Scientist: The target is the YcgL domain-containing protein H4J39_18090 from Gammaproteobacteria: MLCTIYKSTKKAQTYLFVKHRNDFSAVPAPLMLIFGTPSLVTVMSLANKKKLALADIEKVKANLNEQGFYLQLPPPVENLLDQHKEEMKLKNNKED

The starting antibody Fv is: VH: QVQLQESGPGLVKPSQTLSLTCSFSGFSLSTKRTGVGWIRQPSGKGLEWLAYIRSSGTKYYNPSLKSRLTISKDTSKNQVSLKITSVTAADTAVYFCARIQHRSASYWGQGTLVTVSS VL: DIQMTQSTSSLSASVGDRVTITCRASQRIDINVAWYQQKPGKAVKLLIYYLKLLHSGVPSRFSGSGSGTDYTLTISSLQQEDFATYFCQQSEILVWTFGQGTKLEIK

Backbone model:
């Protein structure tokens, strides 16, 4: 199974998976407005994949087969705070 | 206009098979990304998904009842059927059929009461 | 399995009030949350799907929100016809599950 991954230009760490490049017909129009302009990340095959870095591969396959897309939201607030702390560490190192 | 209607026996004796039929109009199971499923509600209790079947023919059964459930469709008749074998008093409930879109029950029937009693 | 918990079994409010009904998931959910309205003698109605999208014909006073494990249905200005029982549902993973329901009574 092929899928195409887009990131949201409006919402941080928000990813949209569809079956075919540039085919968002399975996504409700109001949801596309919330997502914003999609920015292509990659095209990949899920057939041989055992694991994805951002998502459970079986969940992605199920959503693509059943509804034609999968929308991954950013991590919970606590995870975002941890990510912010790591970014602040990187920023301080760069300033040095 | 989307409409769904359940039909069933009303009363079933323990150990028998409960058969339910959902007749619907205003949509077809030939339409992409749609389905029909069954939900039940025991008196004064919450809602429980039982099974669904999609336009593709893909079926799902609630694991807690998996060996007792059979779902099937007749696309030309706009009907979906559910069978529950070996019923007990715990199967007494109002049974709803519903259209499935967007992983949600978008339209529901009115429900049919089924009582399991000797 | 993901369990959905509506800790408030009933609440009372007056016409015109802003009402919030809450639902907690046992695990993180992305967008596969729906809200339903059940009235005696009537077919159950879908209100909200995909977390925050209004179903066809649902008044704009209804809205959904939430993230992680906590989800809410909000009625911005309660109307007489809104007294009902409200259920949340997750469809993130099988088996799809409902909350226990919250009965909204209008004073």
């Amino acid at each position: 199974m092929l899928c195409t991954i887009y990131k949201s230009t409006k919402k941080a760490q928000t990813y949209l998976f569809v079956k075919h490049r540039n085919d968002f017909s399975a996504v409700p129009a109001p949801l596309m407005l919330i997502f914003g302009t999609p920015s292509l990340v990659t095209v990949m095959s899920l057939a041989n994949k055992k694991k994805l870095a951002l998502a459970d591969i079986e969940k992605v396959k199920a959503n693509l087969n059943e509804q034609g897309f999968y929308l991954q939201l950013p991590p919970p607030v606590e995870n975002l705070l941890d990510q912010h702390k790591e970014e602040m560490k990187l920023k301080n190192n760069k300033e040095d | 206009q989307v409409q769904l209607q359940e039909s069933g026996p009303g009363l079933v004796k323990p150990s028998q098979t409960l058969s339910l039929t959902c007749s619907f109009s205003g949509f077809s199971l030939s339409t992409k990304r749609t389905g029909v499923g069954w939900i039940r509600q025991p008196s004064g209790k919450g809602l429980e998904w039982l099974a669904y079947i999609r336009s593709s023919g893909t079926k799902y059964y609630n694991p807690s009842l998996k060996s007792r459930l059979t779902i099937s469709k007749d696309t030309s008749k706009n009907q979906v059927s559910l069978k529950i074998t070996s019923v007990t008093a715990a199967d007494t409930a109002v049974y709803f059929c519903a259209r499935i879109q967007h992983r949600s029950a978008s339209y529901w029937g009115q429900g049919t009461l089924v009582t399991v009693s000797s | 399995d993901i369990q959905m918990t509506q800790s408030t079994s009933s609440l009372s409010a007056s016409v015109g009030d802003r009402v919030t009904i809450t639902c907690r998931a046992s695990q993180r959910i992305d967008i596969n949350v729906a809200w339903y309205q059940q009235k005696p003698g009537k077919a159950v109605k879908l209100l909200i799907y995909y977390l925050k999208l209004l179903h066809s014909g649902v008044p704009s006073r209804f809205s959904g929100s939430g993230s992680g494990t906590d989800y809410t249905l909000t009625i911005s200005s309660l109307q007489q016809e809104d007294f009902a029982t409200y259920f949340c549902q997750q469809s993130e993973i099988l088996v799809w599950t409902f909350g226990q329901g919250t009965k909204l009574e209008i004073k």

Colleague: All structures and outcomes here are computed predictions, with none confirmed by experiment.

Scientist: Numbering sequentially along each chain, with HC and LC for the binder's heavy and light chains, what does LC p.Leu53Phe do? This CDR-L2 leucine rests against target Pro28, Pro30 and Leu31.

Colleague: It is predicted to be deleterious, so the starting design remains the running best. The variant cannot be placed reliably on the target, leaving no contacts to explain the loss.

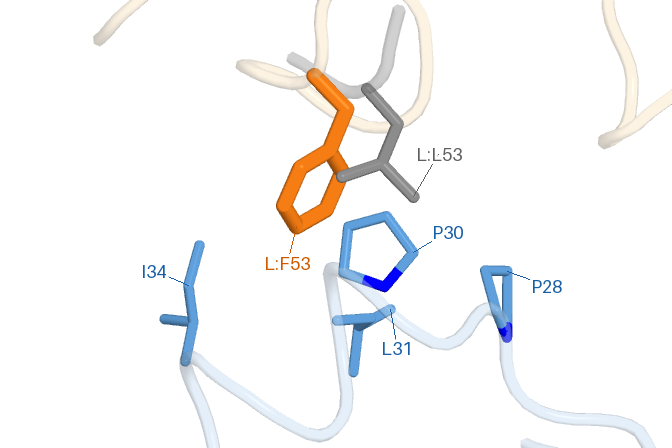
LC p.Leu53Phe, with the old side chain gray, the new one orange, and target Pro28, Pro30, Leu31 and Ile34 blue. Each close-up shows one of several predicted models, with close polar atoms joined by dashes; the text follows the consensus of the predictions, so the two can differ.

Scientist: And LC p.Asp30Trp in CDR-L1? The aspartate touches target Leu73 and hydrogen-bonds to its backbone and to target Tyr70.

Colleague: Computed binding goes down sharply. No dependable binding geometry emerges, but a bulky indole may be a poor substitute for a small, charged group here.

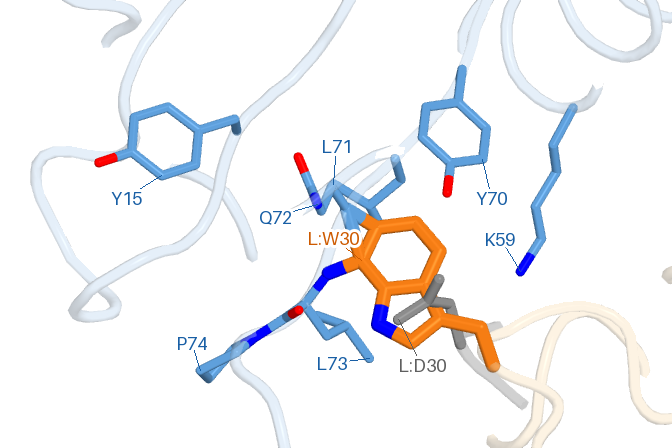
LC p.Asp30Trp near target Lys59, Tyr70 and Leu73.

Scientist: What about HC p.Arg33Tyr in CDR-H1, where the arginine lies against target Gln67?

Colleague: That is a predicted gain and becomes the running best. Tyrosine hydrogen-bonds to target Lys19 and contacts target Ala26, Glu66, Gln67 and Gly68, while HC His102 now reaches target Pro28. The ring's broader fit apparently outweighs the loss of hydrogen bonds from LC Arg28 and Asp30 to target Leu73, and from LC Asp30 to target Tyr70.

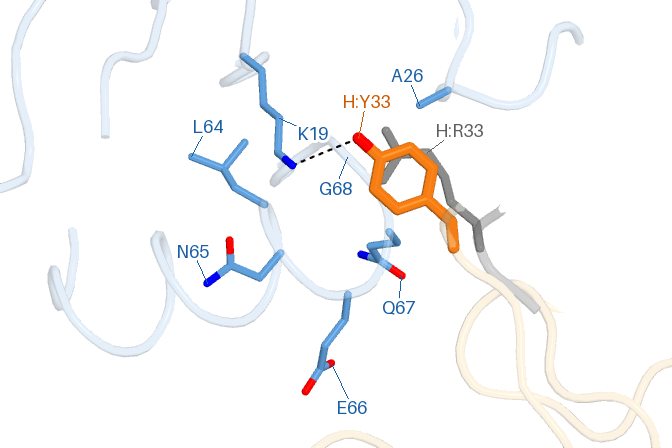
HC p.Arg33Tyr among target Lys19, Ala26, Glu66, Gln67 and Gly68.

Scientist: With HC Tyr33 carried forward, how does LC p.Leu53Trp fare? The leucine now touches target Pro28 and Pro30.

Colleague: This variant is expected to be a much weaker binder. Tryptophan meets target Pro30, Leu31 and Ile34 but leaves Pro28. Since phenylalanine also fares poorly, this hydrophobic patch seems to prefer a compact aliphatic side chain.

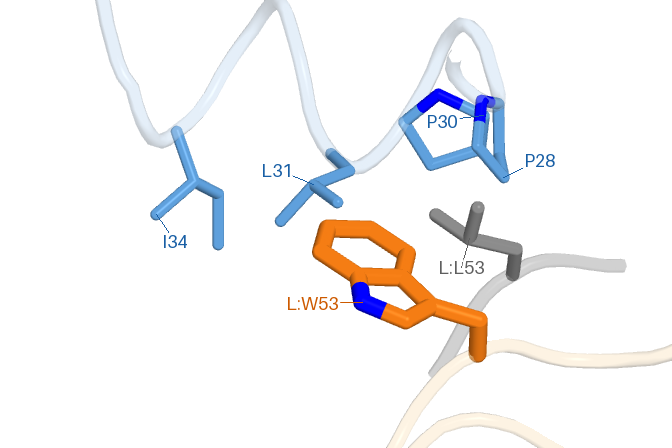
LC p.Leu53Trp beside target Pro28, Pro30, Leu31 and Ile34.

Scientist: In CDR-L2, LC Tyr50 sits against target Pro28 and Phe69 and hydrogen-bonds to target Gln67. What happens with LC p.Tyr50Ser?

Colleague: The predicted loss is large. Serine keeps no stable contact, probably because it is too short, and a new contact between LC Ile31 and target Leu73 does not compensate.

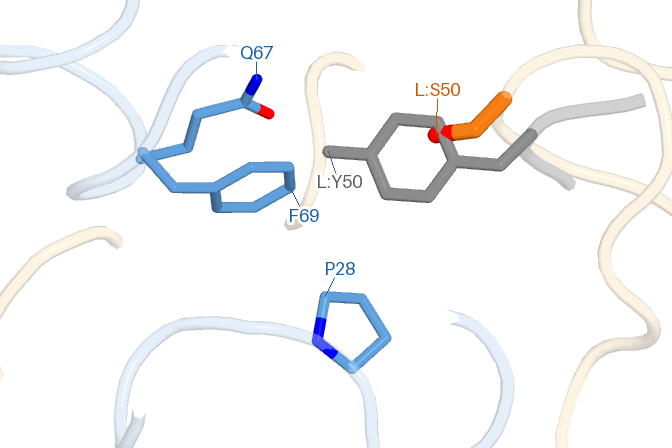
LC p.Tyr50Ser with target Pro28, Gln67 and Phe69.

Scientist: How about HC p.Tyr33Ser? That tyrosine bonds to target Lys19 and covers target Ala26 and Glu66 through Gly68.

Colleague: It is expected to hurt badly. Serine has no lasting hold on the target, and the binder shifts, although HC Arg54 and LC Asp30 regain hydrogen bonds. A hydroxyl seems to be of little use here without the ring's reach and surface.

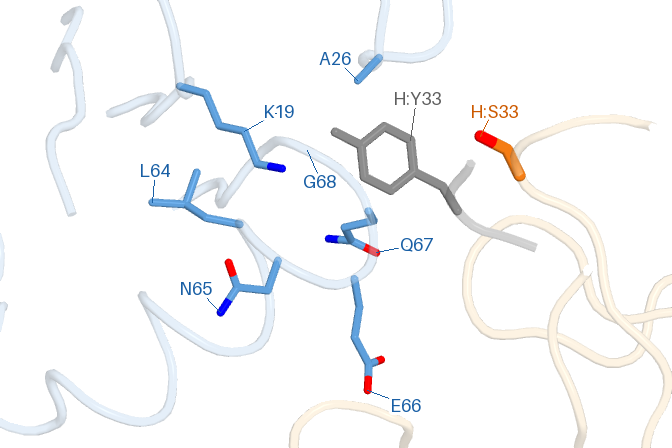
HC p.Tyr33Ser with target Lys19, Ala26 and Leu64 through Gly68.

Scientist: HC Arg54 in CDR-H2 leans on target Glu66 and forms a salt bridge with it. What does HC p.Arg54Trp give?

Colleague: Computed binding goes down. Tryptophan still touches target Glu66, and the light chain picks up contacts elsewhere, but the salt bridge is gone. Losing the positive charge is the likely cost.

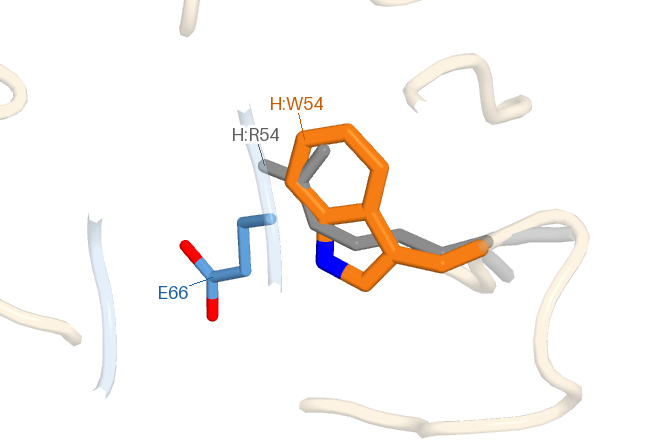
HC p.Arg54Trp next to target Glu66.

Scientist: And LC p.Lys52Glu, at a CDR-L2 lysine that only grazes target Ile34?

Colleague: It is predicted to be neutral, so the lysine stays. Glutamate settles against target Ile34. Neither side chain has a charged partner on the target, which may be why reversing the charge matters little.

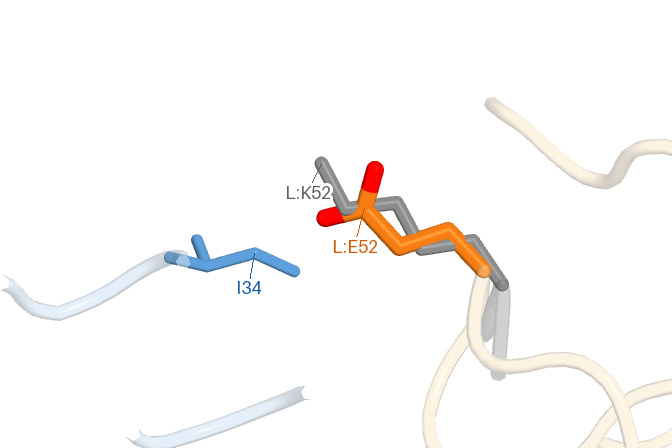
LC p.Lys52Glu next to target Ile34.

Scientist: What does HC p.Tyr33Thr do to the site where tyrosine engages target Lys19, Ala26 and Glu66 through Gly68?

Colleague: This replacement is predicted to be strongly deleterious. Threonine makes no persistent contact, the binder moves, and HC His102 loses target Pro28. Like serine, threonine appears too short to span this surface.

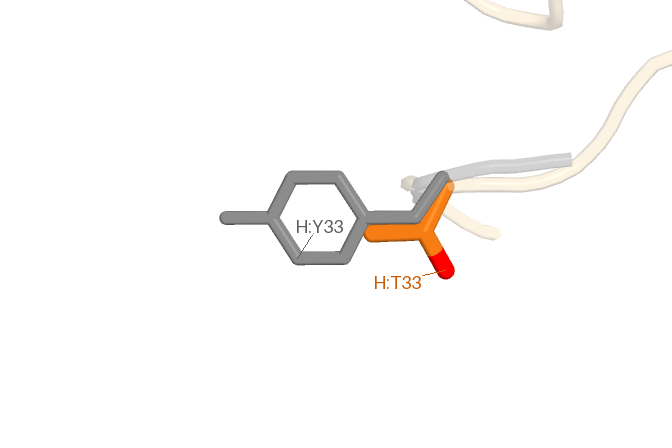
HC p.Tyr33Thr, with the old binder laid onto the new pose and no target residue close enough to draw.

Scientist: How does LC p.Tyr50Gln compare? The tyrosine contacts target Pro28 and Phe69 and bonds to target Gln67.

Colleague: Computed binding drops steeply. Glutamine preserves the hydrogen bond to target Gln67 but neither hydrophobic contact. Together with the serine variant, this suggests that the ring's packing matters more than the hydrogen bond.

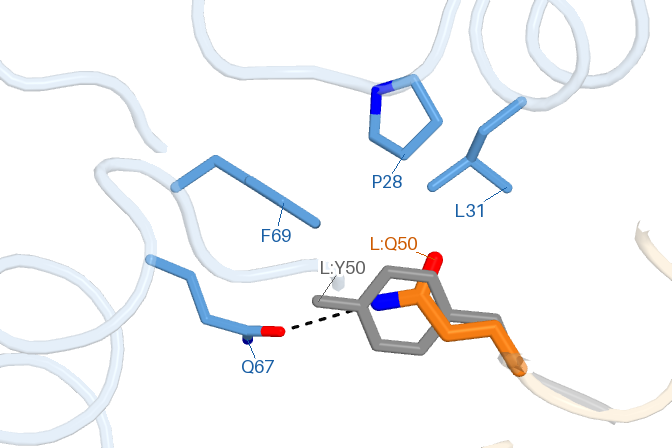
LC p.Tyr50Gln among target Pro28, Leu31, Gln67 and Phe69.

Scientist: Its framework neighbour, LC Tyr49, just brushes target Pro28. What about LC p.Tyr49Arg?

Colleague: That brings a large predicted loss. Arginine brushes the same proline, so the contacts do not explain it. The tyrosine might support the surrounding binder loops, but that is conjecture.

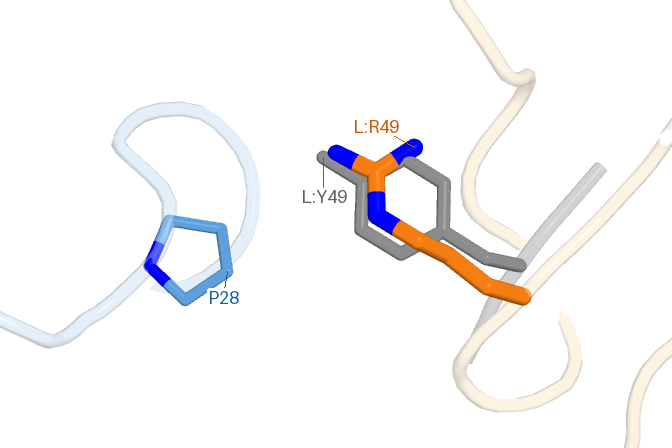
LC p.Tyr49Arg near target Pro28.

Scientist: In CDR-L1, LC Arg28 lies against target Pro76. What follows from LC p.Arg28Tyr?

Colleague: Computed binding is about unchanged, and the running best stands. Tyrosine touches the same proline, suggesting that either side chain supplies enough surface there.

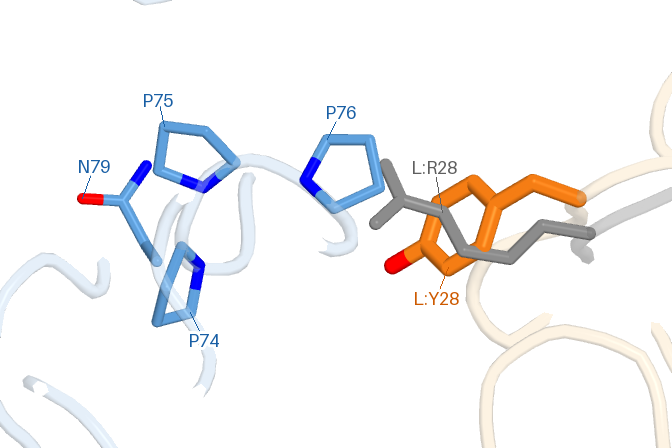
LC p.Arg28Tyr beside target Pro74, Pro75, Pro76 and Asn79.

Scientist: And LC p.Ile93Ser in CDR-L3, where the isoleucine has no consistent target contact?

Colleague: It is expected neither to help nor to hurt, and is not kept. Serine also stays clear of the target, while LC Leu53 adds a contact with target Leu31. LC position 93 probably lies outside the working interface.

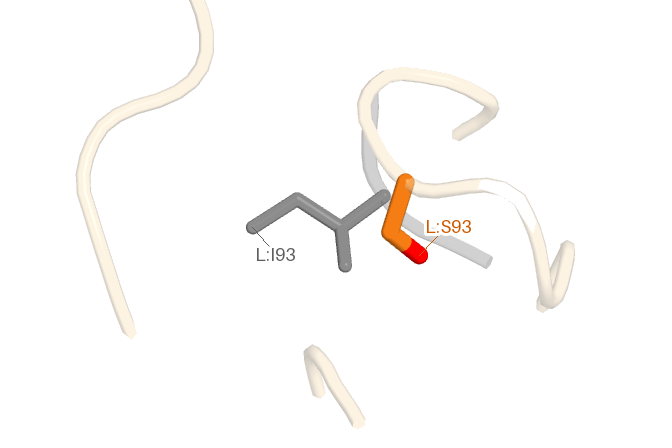
LC p.Ile93Ser, with no target residue close enough to draw.

Scientist: What about HC p.Arg54Lys, at the arginine that touches and pairs with target Glu66?

Colleague: The predicted effect is neutral, so arginine remains. Lysine contacts target Glu66 and hydrogen-bonds to its backbone, and HC Tyr52 gains a hydrogen bond to the same glutamate. These bonds and the retained positive charge may offset the missing salt bridge.

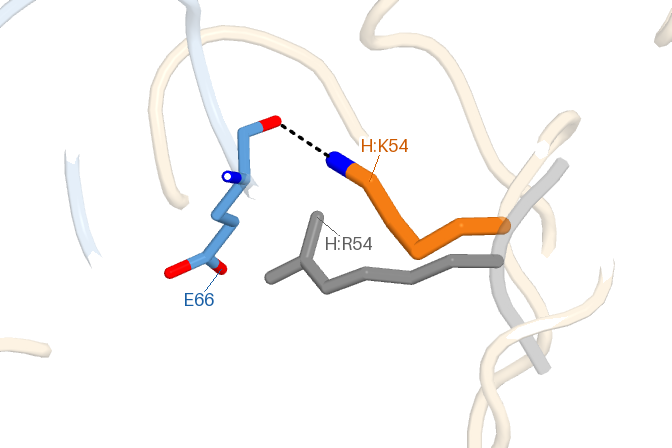
HC p.Arg54Lys next to target Glu66.

Scientist: HC His102 in CDR-H3 rests on target Pro28. How does HC p.His102Tyr fare?

Colleague: Computed binding holds roughly level, leaving the running best as it is. Tyrosine also rests on target Pro28, while LC Tyr50 loses that contact and LC Ile31 and Leu53 gain others. The larger ring seems to reach nothing new.

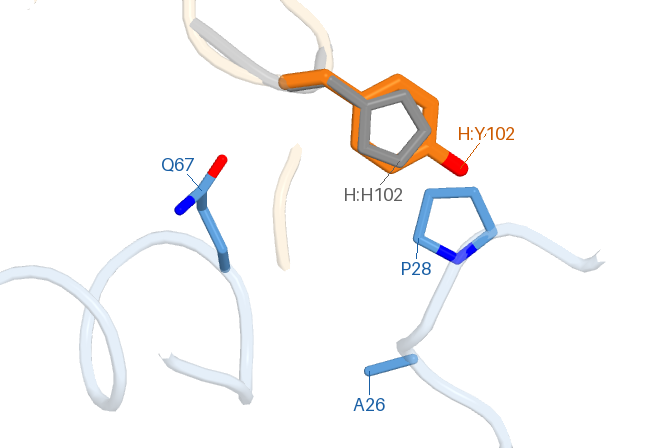
HC p.His102Tyr near target Ala26, Pro28 and Gln67, with the old binder laid onto the new pose.

Scientist: And HC p.His102Met, replacing that same histidine against target Pro28?

Colleague: It is predicted to be beneficial and becomes the running best. Methionine keeps target Pro28 and adds Gln67 and Phe69, perhaps because its flexible, nonpolar chain fits where rings cannot. HC Tyr33 gains target Asn65, and LC Ile31 gains target Leu73. LC Tyr50 picks up target Leu31 while giving up target Pro28 and its hydrogen bond to Gln67.

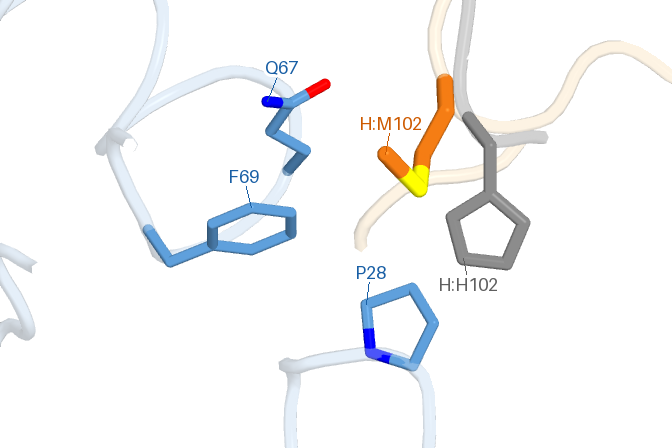
HC p.His102Met with target Pro28, Gln67 and Phe69.

Scientist: Which design is best overall?

Colleague: The one carrying HC p.Arg33Tyr and HC p.His102Met. It is expected to be a much stronger binder than the start, with moderate confidence in its modelled interface: VH: QVQLQESGPGLVKPSQTLSLTCSFSGFSLSTKYTGVGWIRQPSGKGLEWLAYIRSSGTKYYNPSLKSRLTISKDTSKNQVSLKITSVTAADTAVYFCARIQMRSASYWGQGTLVTVSS VL: DIQMTQSTSSLSASVGDRVTITCRASQRIDINVAWYQQKPGKAVKLLIYYLKLLHSGVPSRFSGSGSGTDYTLTISSLQQEDFATYFCQQSEILVWTFGQGTKLEIK

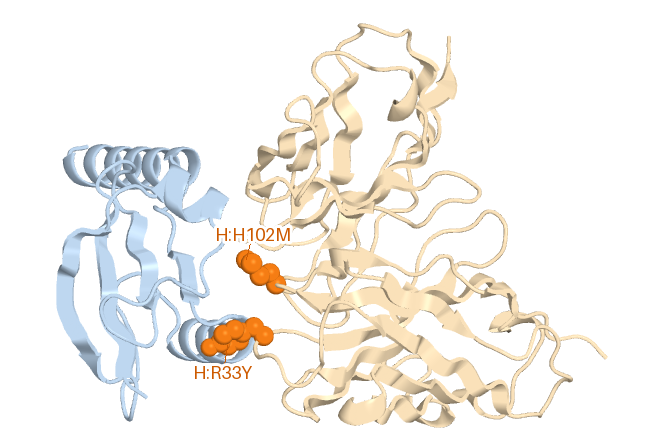
The whole final complex, with the target pale blue, the binder pale orange and side chains that differ from the start as orange spheres.

Scientist: So what does this target want from a binder?

Colleague: The predictions favor tyrosine at HC 33, reaching target Lys19 and covering Ala26 and Asn65 through Gly68. Around the target's hydrophobic Pro28, Leu31 and Phe69, they favor flexible methionine at HC 102, aromatic tyrosine at LC 50 and compact leucine at LC 53. Complementary charges complete the modelled interface: HC Arg54 and Arg103 pair with target Glu66, and LC Asp30 and Glu92 with target Lys59. Lysine also serves at HC 54, while HC 103 and LC 92 are untested.

The predictions disfavor small polar residues at HC 33, serine or glutamine at LC 50, large aromatics at LC 53, tryptophan at LC 30 or HC 54, and arginine at LC 49. LC 28, 52 and 93 each tolerate the one replacement tried.